Designing a minibinder for an Oceanithermus DUF3234 protein

How can one small protein satisfy the backbone hydrogen bonds of a strand, cover hydrophobic side chains and accommodate charged neighbours all at once? This site on the DUF3234 domain-containing protein from Oceanithermus poses that problem across strands, helices and loops.

Target sequence: MATDFFEAVWYVLTDPERAGEHLTLTAAEVKYALVWTSSKAALDFSREVSAARGMKVEPLHSWTLKDAFLTASEKLGATHLLIDYRPGSLQAAAAPITLARERIQHKPQNPRA

Starting binder: SEVYIVEERRIPRYNEELGQDEDIYIDLVVRRDDETGEWYLYIMVFIRRGGHVELILLPNQREISEEEARRLIAEAQ

Folding the sequences together gives this model.
């Protein structure tokens, strides 16, 4: 079943020699942090991009881990997430980091209450 | 999709604006779209500074013939 991206596990690529390091992508002067919705998609990316060779797939399964990733990404200058990007593609879903931060914090709440 | 990195270059450089060393990676890539069977050639540029890798998207993908694609793949092996 499809799930909401903000509720799902996020997969990111990290450098095994330095925890918390992440990839970014710059297109048209916008910097993106890269996130995948499956470990296979992230692993495939790491094999298709020479500079990402040897990076490890890291699952982000909680809002705390996701929030830490978003903060680290902002420190690298990213303003958006790029979701499931594949090398050579001109299309991928994107979300502002400000929106993602808001959505991961509100998942367990019932706003009507 | 089938993806072949047919050439890789690493260019060490000092970035004066940021005051740090970086590596510029340039990949020449041949890709076949599994659904259409069309072959494409493109360049991917990455900059690594410490543990941060920044992909610079360059809209340079072009269609190539299967003959050219297979020649590039063969030359890379």
């Amino acid at each position: 079943m499809a799930t909401d991206f903000f509720e799902a596990v996020w997969y990111v690529l990290t450098d095994p020699e330095r925890a918390g390091e992440h990839l970014t992508l710059t297109a048209a002067e916008v910097k993106y942090a890269l996130v995948w919705t499956s470990s296979k998609a992230a692993l495939d990316f790491s094999r298709e991009v020479s500079a990402a060779r040897g990076m490890k797939v890291e699952p982000l399964h909680s809002w705390t881990l996701k929030d830490a990733f978003l903060t680290a990404s902002e420190k690298l200058g990213a303003t958006h997430l790029l979701i499931d990007y594949r090398p050579g593609s001109l299309q991928a879903a994107a979300a502002p980091i400000t929106l993602a931060r808001e959505r991961i914090q509100h998942k367990p709440q019932n706003p009507r209450a | 999709s089938e993806v072949y990195i047919v050439e890789e270059r690493r260019i060490p450089r000092y970035n004066e604006e940021l005051g740090q060393d970086e590596d510029i990676y340039i990949d020449l890539v041949v890709r076949r779209d599994d659904e259409t069977g069309e072959w494409y050639l493109y360049i991917m540029v990455f900059i690594r500074r410490g543990g941060h890798v920044e992909l610079i998207l360059l809209p340079n993908q072009r269609e190539i013939s299967e003959e050219e694609a297979r020649r590039l793949i063969a030359e890379a092996q």

Every structure and every effect on binding here comes from computational prediction, with nothing measured. Each design mutates the binder and is compared with the parent sequence, meaning the best one so far.

1. E8K reverses a charge in the binder's first strand, where E8 forms a salt bridge with target R53. Does the binder attach better? Prediction: No, about as before, and the parent sequence stays. K8 puts a positive charge beside R53, so the original bridge appears to contribute little.

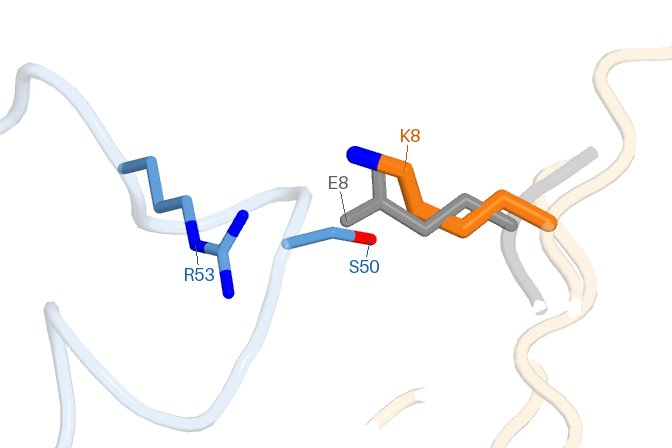
E8K near target S50 and R53, with the old side chain gray, the new one orange and target residues blue. Dashes in these pictures mark polar contacts in a single prediction; the discussion ignores those that don't recur across predictions.

2. L55N alters the fourth strand, where L55 packs against target L25 and makes backbone hydrogen bonds with T24 and T26. Is it beneficial, detrimental or neutral? Prediction: Detrimental. No reliable pose emerges. Asparagine is similar in size but polar, so it probably covers the target leucine poorly.

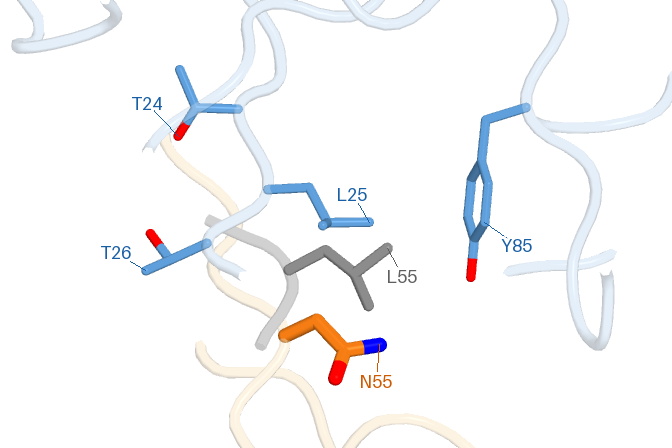
L55N beside target T24, L25, T26 and Y85.

3. V3Y+I5Y replaces two first-strand residues that rest against target E48. Is affinity left intact? Prediction: No, it drops. The binder cannot be placed with confidence. The rings may crowd the target helix, though neither mutation can be blamed individually.

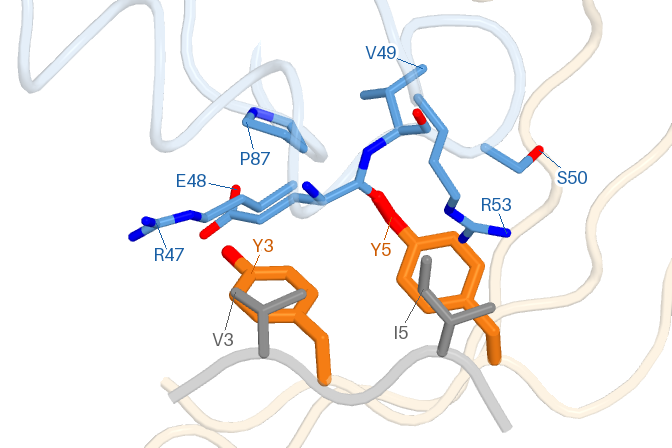
V3Y+I5Y near target R47, E48, V49 and S50.

4. S1D+V53Y changes S1, which grazes target R86, and fourth-strand V53, which contacts target L23 and M55 and pairs with the T24 backbone. Would this compromise the binder's hold? Prediction: Yes, it likely would. The pose is uncertain, and this pair alone cannot separate added charge from added bulk.

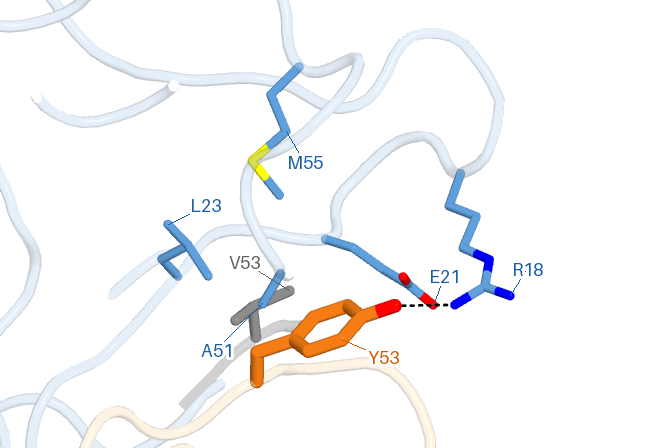
V53Y among target R18, E21, L23, A51 and M55.

5. V53Y alone enlarges the same valine against target L23 and M55. Does binding rise? Prediction: No, it falls. Again there is no dependable pose. Tyrosine is enough to cause a loss without S1D, plausibly because the space suits a smaller hydrophobic group.

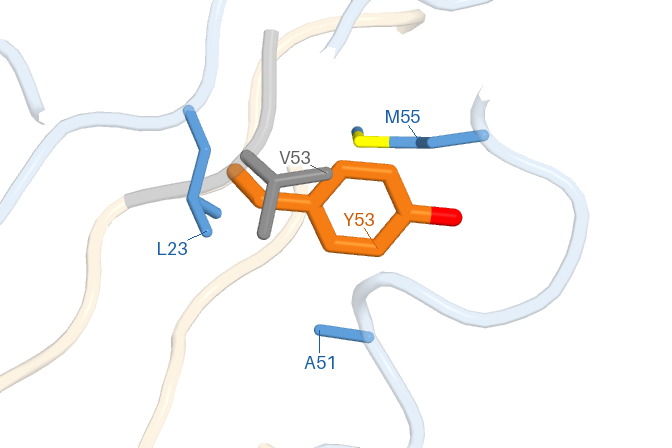
V53Y beside target L23, A51 and M55.

6. R31K+M44V changes second-strand R31, which brushes target P87, and third-strand M44, which packs against it. Is the binder likely to be stickier? Prediction: No, likely unchanged, so neither mutation is kept. K31 hydrogen-bonds to the P87 backbone, while V44 only skims target V49. Either the methionine contact is dispensable or the changes offset each other.

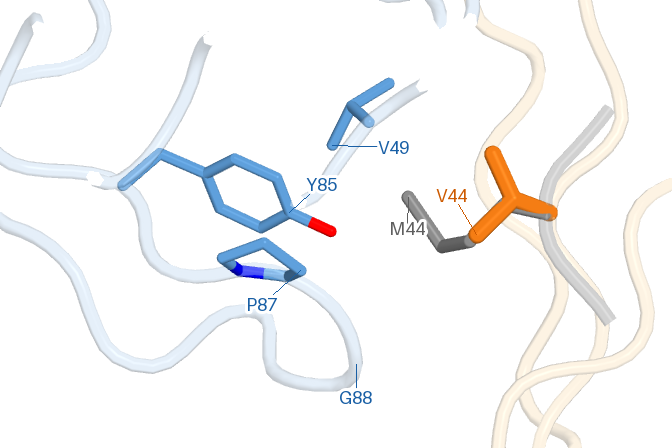
M44V near target V49, Y85, P87 and G88.

7. M44Q puts an amide in place of that methionine on target P87. Does the binder attach better? Prediction: Yes, and M44Q joins the parent sequence. Q44 lightly touches target V49 and P87, and binder S1 gains a hydrogen bond to target R86. Polarity may suit this position, but the contacts offer no clear explanation.

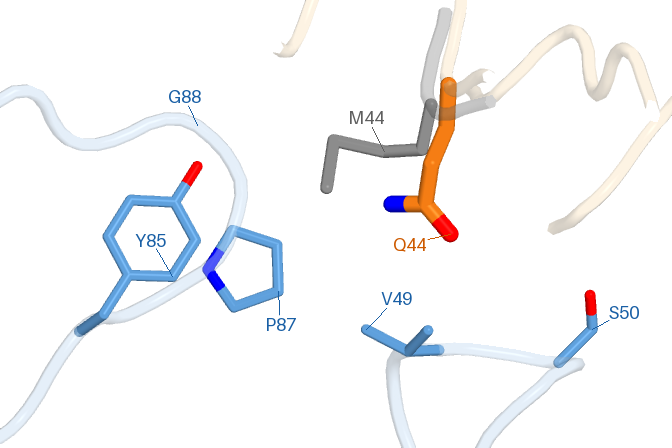
M44Q near target V49, S50, Y85 and P87.

8. Y42F removes the hydroxyl from a third-strand ring that now only grazes target P87 and G88. Which label fits: beneficial, detrimental or neutral? Prediction: Beneficial, and it is carried forward. F42 packs against both residues, suggesting that a purely nonpolar ring settles more easily onto this loop.

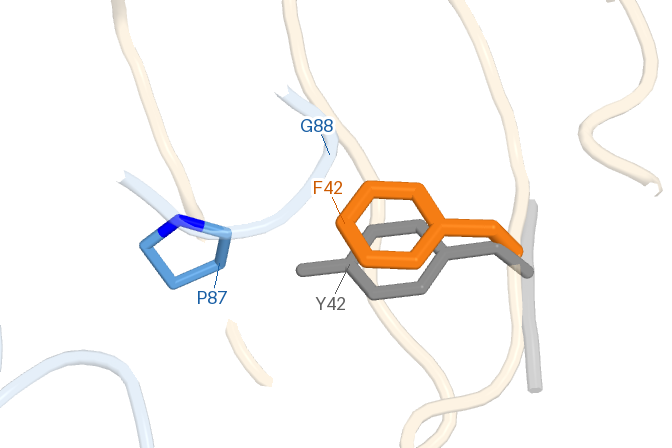
Y42F beside target P87 and G88.

9. D27L replaces a second-strand aspartate that lies against target S50, hydrogen-bonding to its side chain and backbone. Does affinity stay intact? Prediction: No, it drops sharply. No trustworthy pose results. Leucine can make neither bond and probably leaves the serine's polar groups unsatisfied.

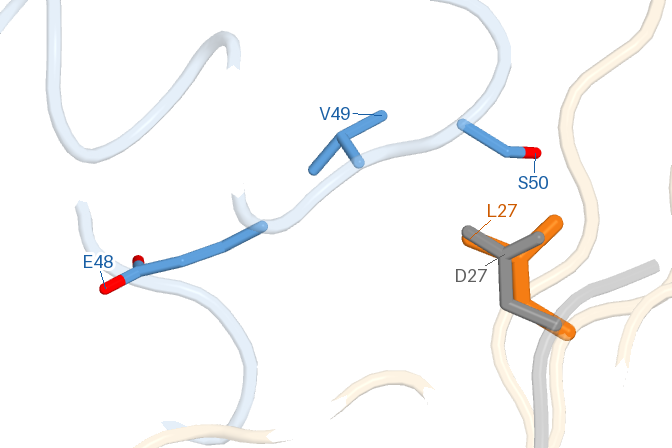
D27L laid onto the parent's pose, near target E48, V49 and S50.

10. Y25H+G51S changes second-strand Y25, which rests on target A51, and loop residue G51, which pairs with the backbone of target H22. Would the hold be compromised? Prediction: Unlikely; it probably tightens, and both mutations are kept. H25 retains the A51 contact and hydrogen-bonds to target S50. Binder S51 bonds to target D15, E21 and the T24 backbone. Either set of polar contacts could explain the gain.

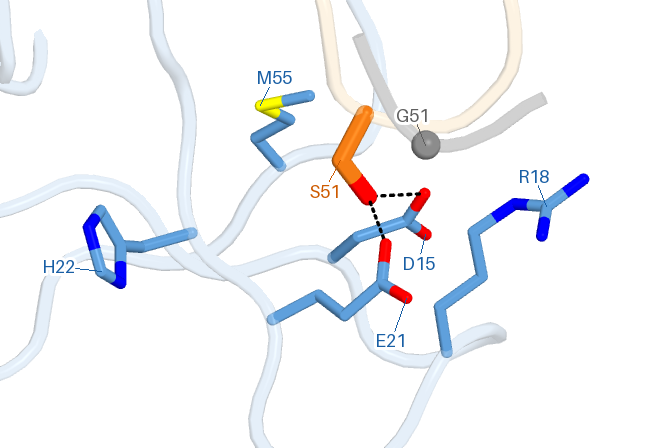
G51S near target D15, E21 and H22, with the old binder laid onto the new pose.

11. S51G removes the serine that bonds to target D15, E21 and T24, leaving binder H25 in place. Does binding rise? Prediction: No, it falls, so serine stays. Glycine makes only a backbone hydrogen bond to E21. This isolates a contribution from serine, probably through its hydroxyl or by steadying the loop.

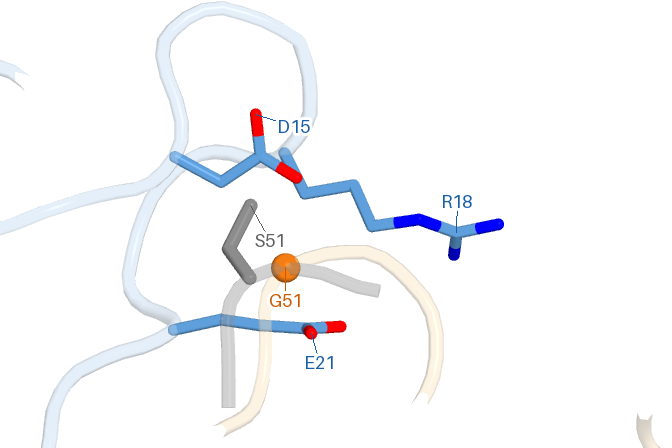
S51G near target D15, R18 and E21, with the old binder laid onto the new pose.

12. G50P replaces a loop glycine in glancing contact with target D15 and R18. Is the binder likely to become stickier? Prediction: No, likely far less sticky. P50 finds no lasting partner, binder R48 approaches the like-charged target R18, and binder H25 loses target S50. Proline's restricted backbone may distort the turn and displace its neighbours.

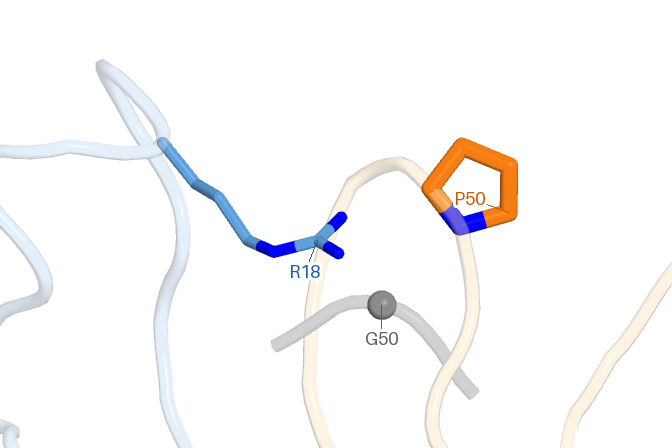
G50P near target R18.

13. D27S+Q61Y shortens the aspartate bonded to target S50 and enlarges a loop glutamine that brushes target G88. Does the binder attach better? Prediction: No, much less well. Y61 packs against target L90, but S27 has no stable contact, the pose shifts, and binder I5 and E8 lose their partners. Loss of the aspartate would fit with D27L, although Q61Y may share responsibility.

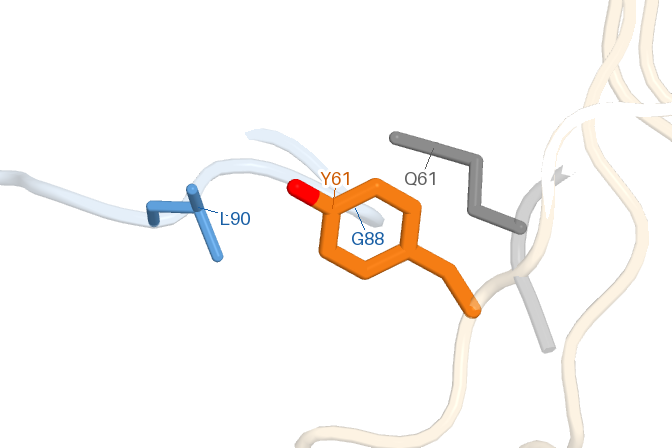
Q61Y beside target G88 and L90.

14. S1E adds a negative charge at the binder's first residue, whose backbone hydrogen-bonds to target R86. Is it beneficial, detrimental or neutral? Prediction: Neutral, and it is not kept. E1 lies against R86 and forms a salt bridge, which may barely repay the cost of shedding water and ordering a chain end.

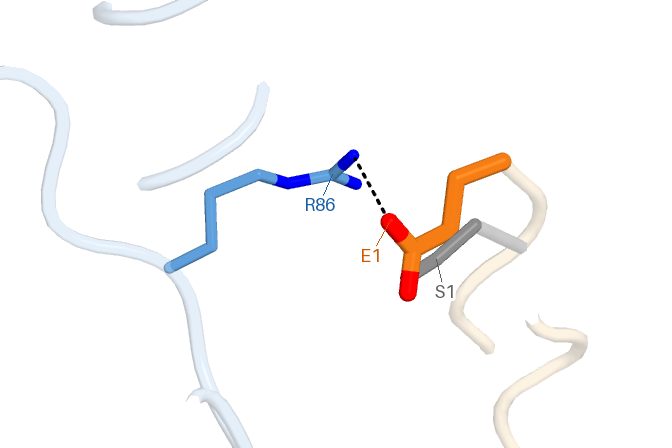
S1E beside target R86.

15. H25Y+F46A restores tyrosine where H25 contacts target S50 and A51, and removes a third-strand ring packed against target L25, V49 and A51. Is affinity left as it was? Prediction: No, it increases, and this becomes the parent sequence. Y25 rests on A51, which A46 scarcely reaches. Binder V53 gains target M55 and a backbone bond to H22, while binder R48 loses its salt bridge to target D15. Less bulk may let the fourth strand seat better, but neither mutation is tested alone.

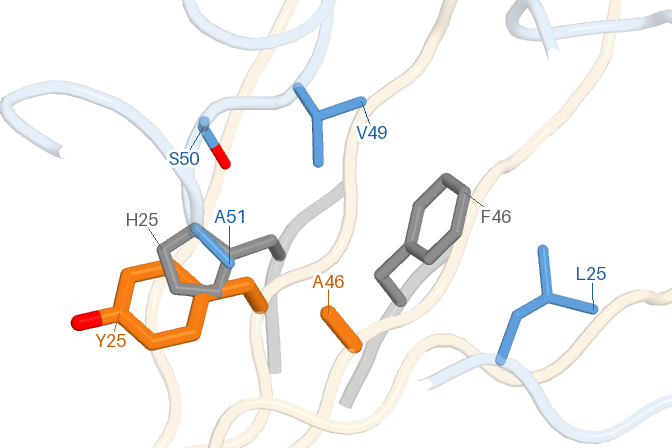
H25Y+F46A near target L25, V49, S50 and A51.

16. V3I+Q61M changes V3, which contacts target E48, and Q61, now hydrogen-bonded to the backbone of target G88. Would the hold suffer? Prediction: Unlikely; it probably stays the same, and the parent sequence stands. I3 additionally reaches target R86 and P87, while M61 touches G88 without the bond. Extra packing may simply balance that loss.

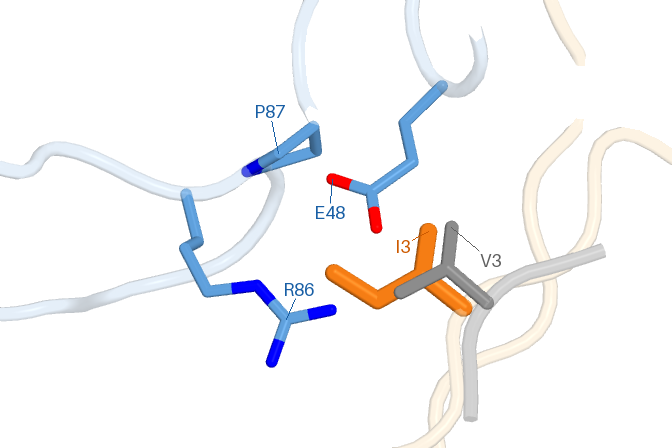
V3I near target E48, R86 and P87.

17. R9I+R31S removes two arginines: first-strand R9 has no persistent target contact, and R31 skims target P87 and G88. Does binding rise? Prediction: No, it falls steeply. Neither new residue engages the target, and binder I5 and D27 lose packing around target S50. Direct contacts do not explain so large a loss; altered charge or sheet geometry might.

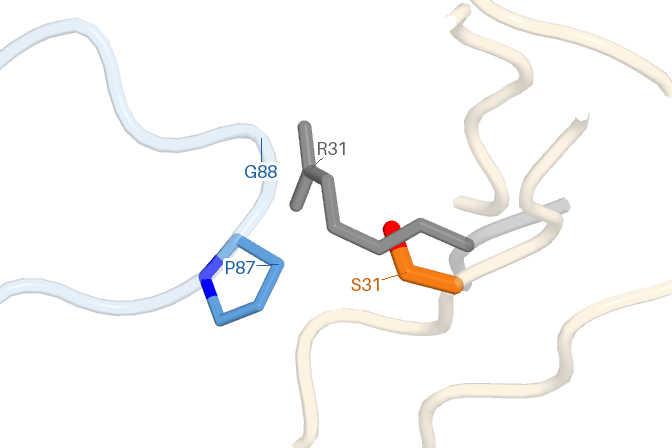
R31S near target P87 and G88.

18. E54I replaces a fourth-strand glutamate that hydrogen-bonds to target T26. Is a stickier binder likely? Prediction: No, likely a far less sticky one. I54 only grazes target T24 and T26, and binder V53 loses target M55. These threonines seem to prefer a neighbour that can accept a hydrogen bond.

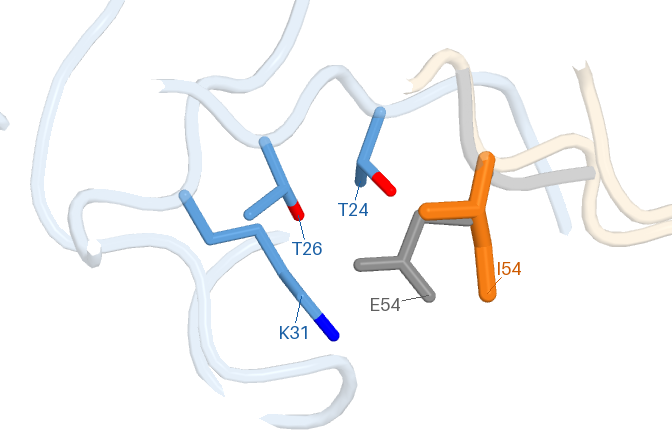
E54I beside target T24, T26 and K31.

The best overall is design 15, which carries Y42F+M44Q+F46A+G51S relative to the start. It is predicted to bind far better, with a confidently modelled interface.

Final binder: SEVYIVEERRIPRYNEELGQDEDIYIDLVVRRDDETGEWYLFIQVAIRRGSHVELILLPNQREISEEEARRLIAEAQ

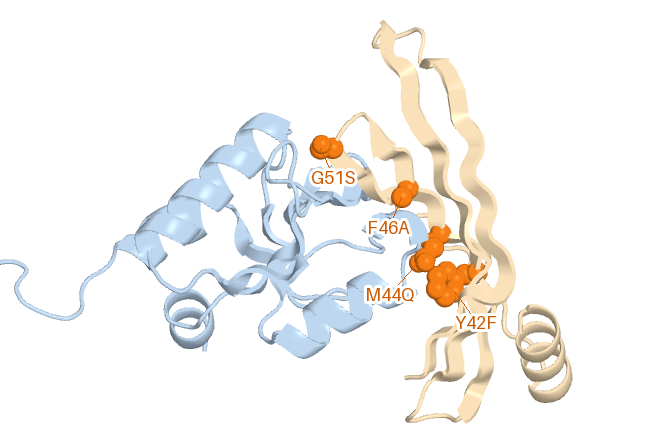
The final complex, with the target pale blue, the binder pale orange and side chains that differ from the start as orange spheres.

The predictions favor a binder whose V53, L55 and L57 pair with the target backbone along H22, T24 and T26. Position 53 suits a compact hydrophobic side chain against target L23 and M55, and position 55 suits leucine against target L23, L25, F45 and V49. Polar partners matter too: binder D27 for target S50, and binder E54 for target T26. Serine is preferred to glycine at binder position 51, although in the final model it only packs against target G20.

On the binder's third strand, the models favor phenylalanine at 42 against target P87 and G88, glutamine at 44, which ends up bonded to the target E48 backbone, and alanine at 46 when accompanied by binder Y25. They disfavor tyrosine at 53 or at 3 and 5 together, asparagine at 55, proline at 50, hydrophobic replacements at 27 and 54, and removing R9 and R31 together. Salt bridges from binder positions 1 and 8 are predicted to make little difference.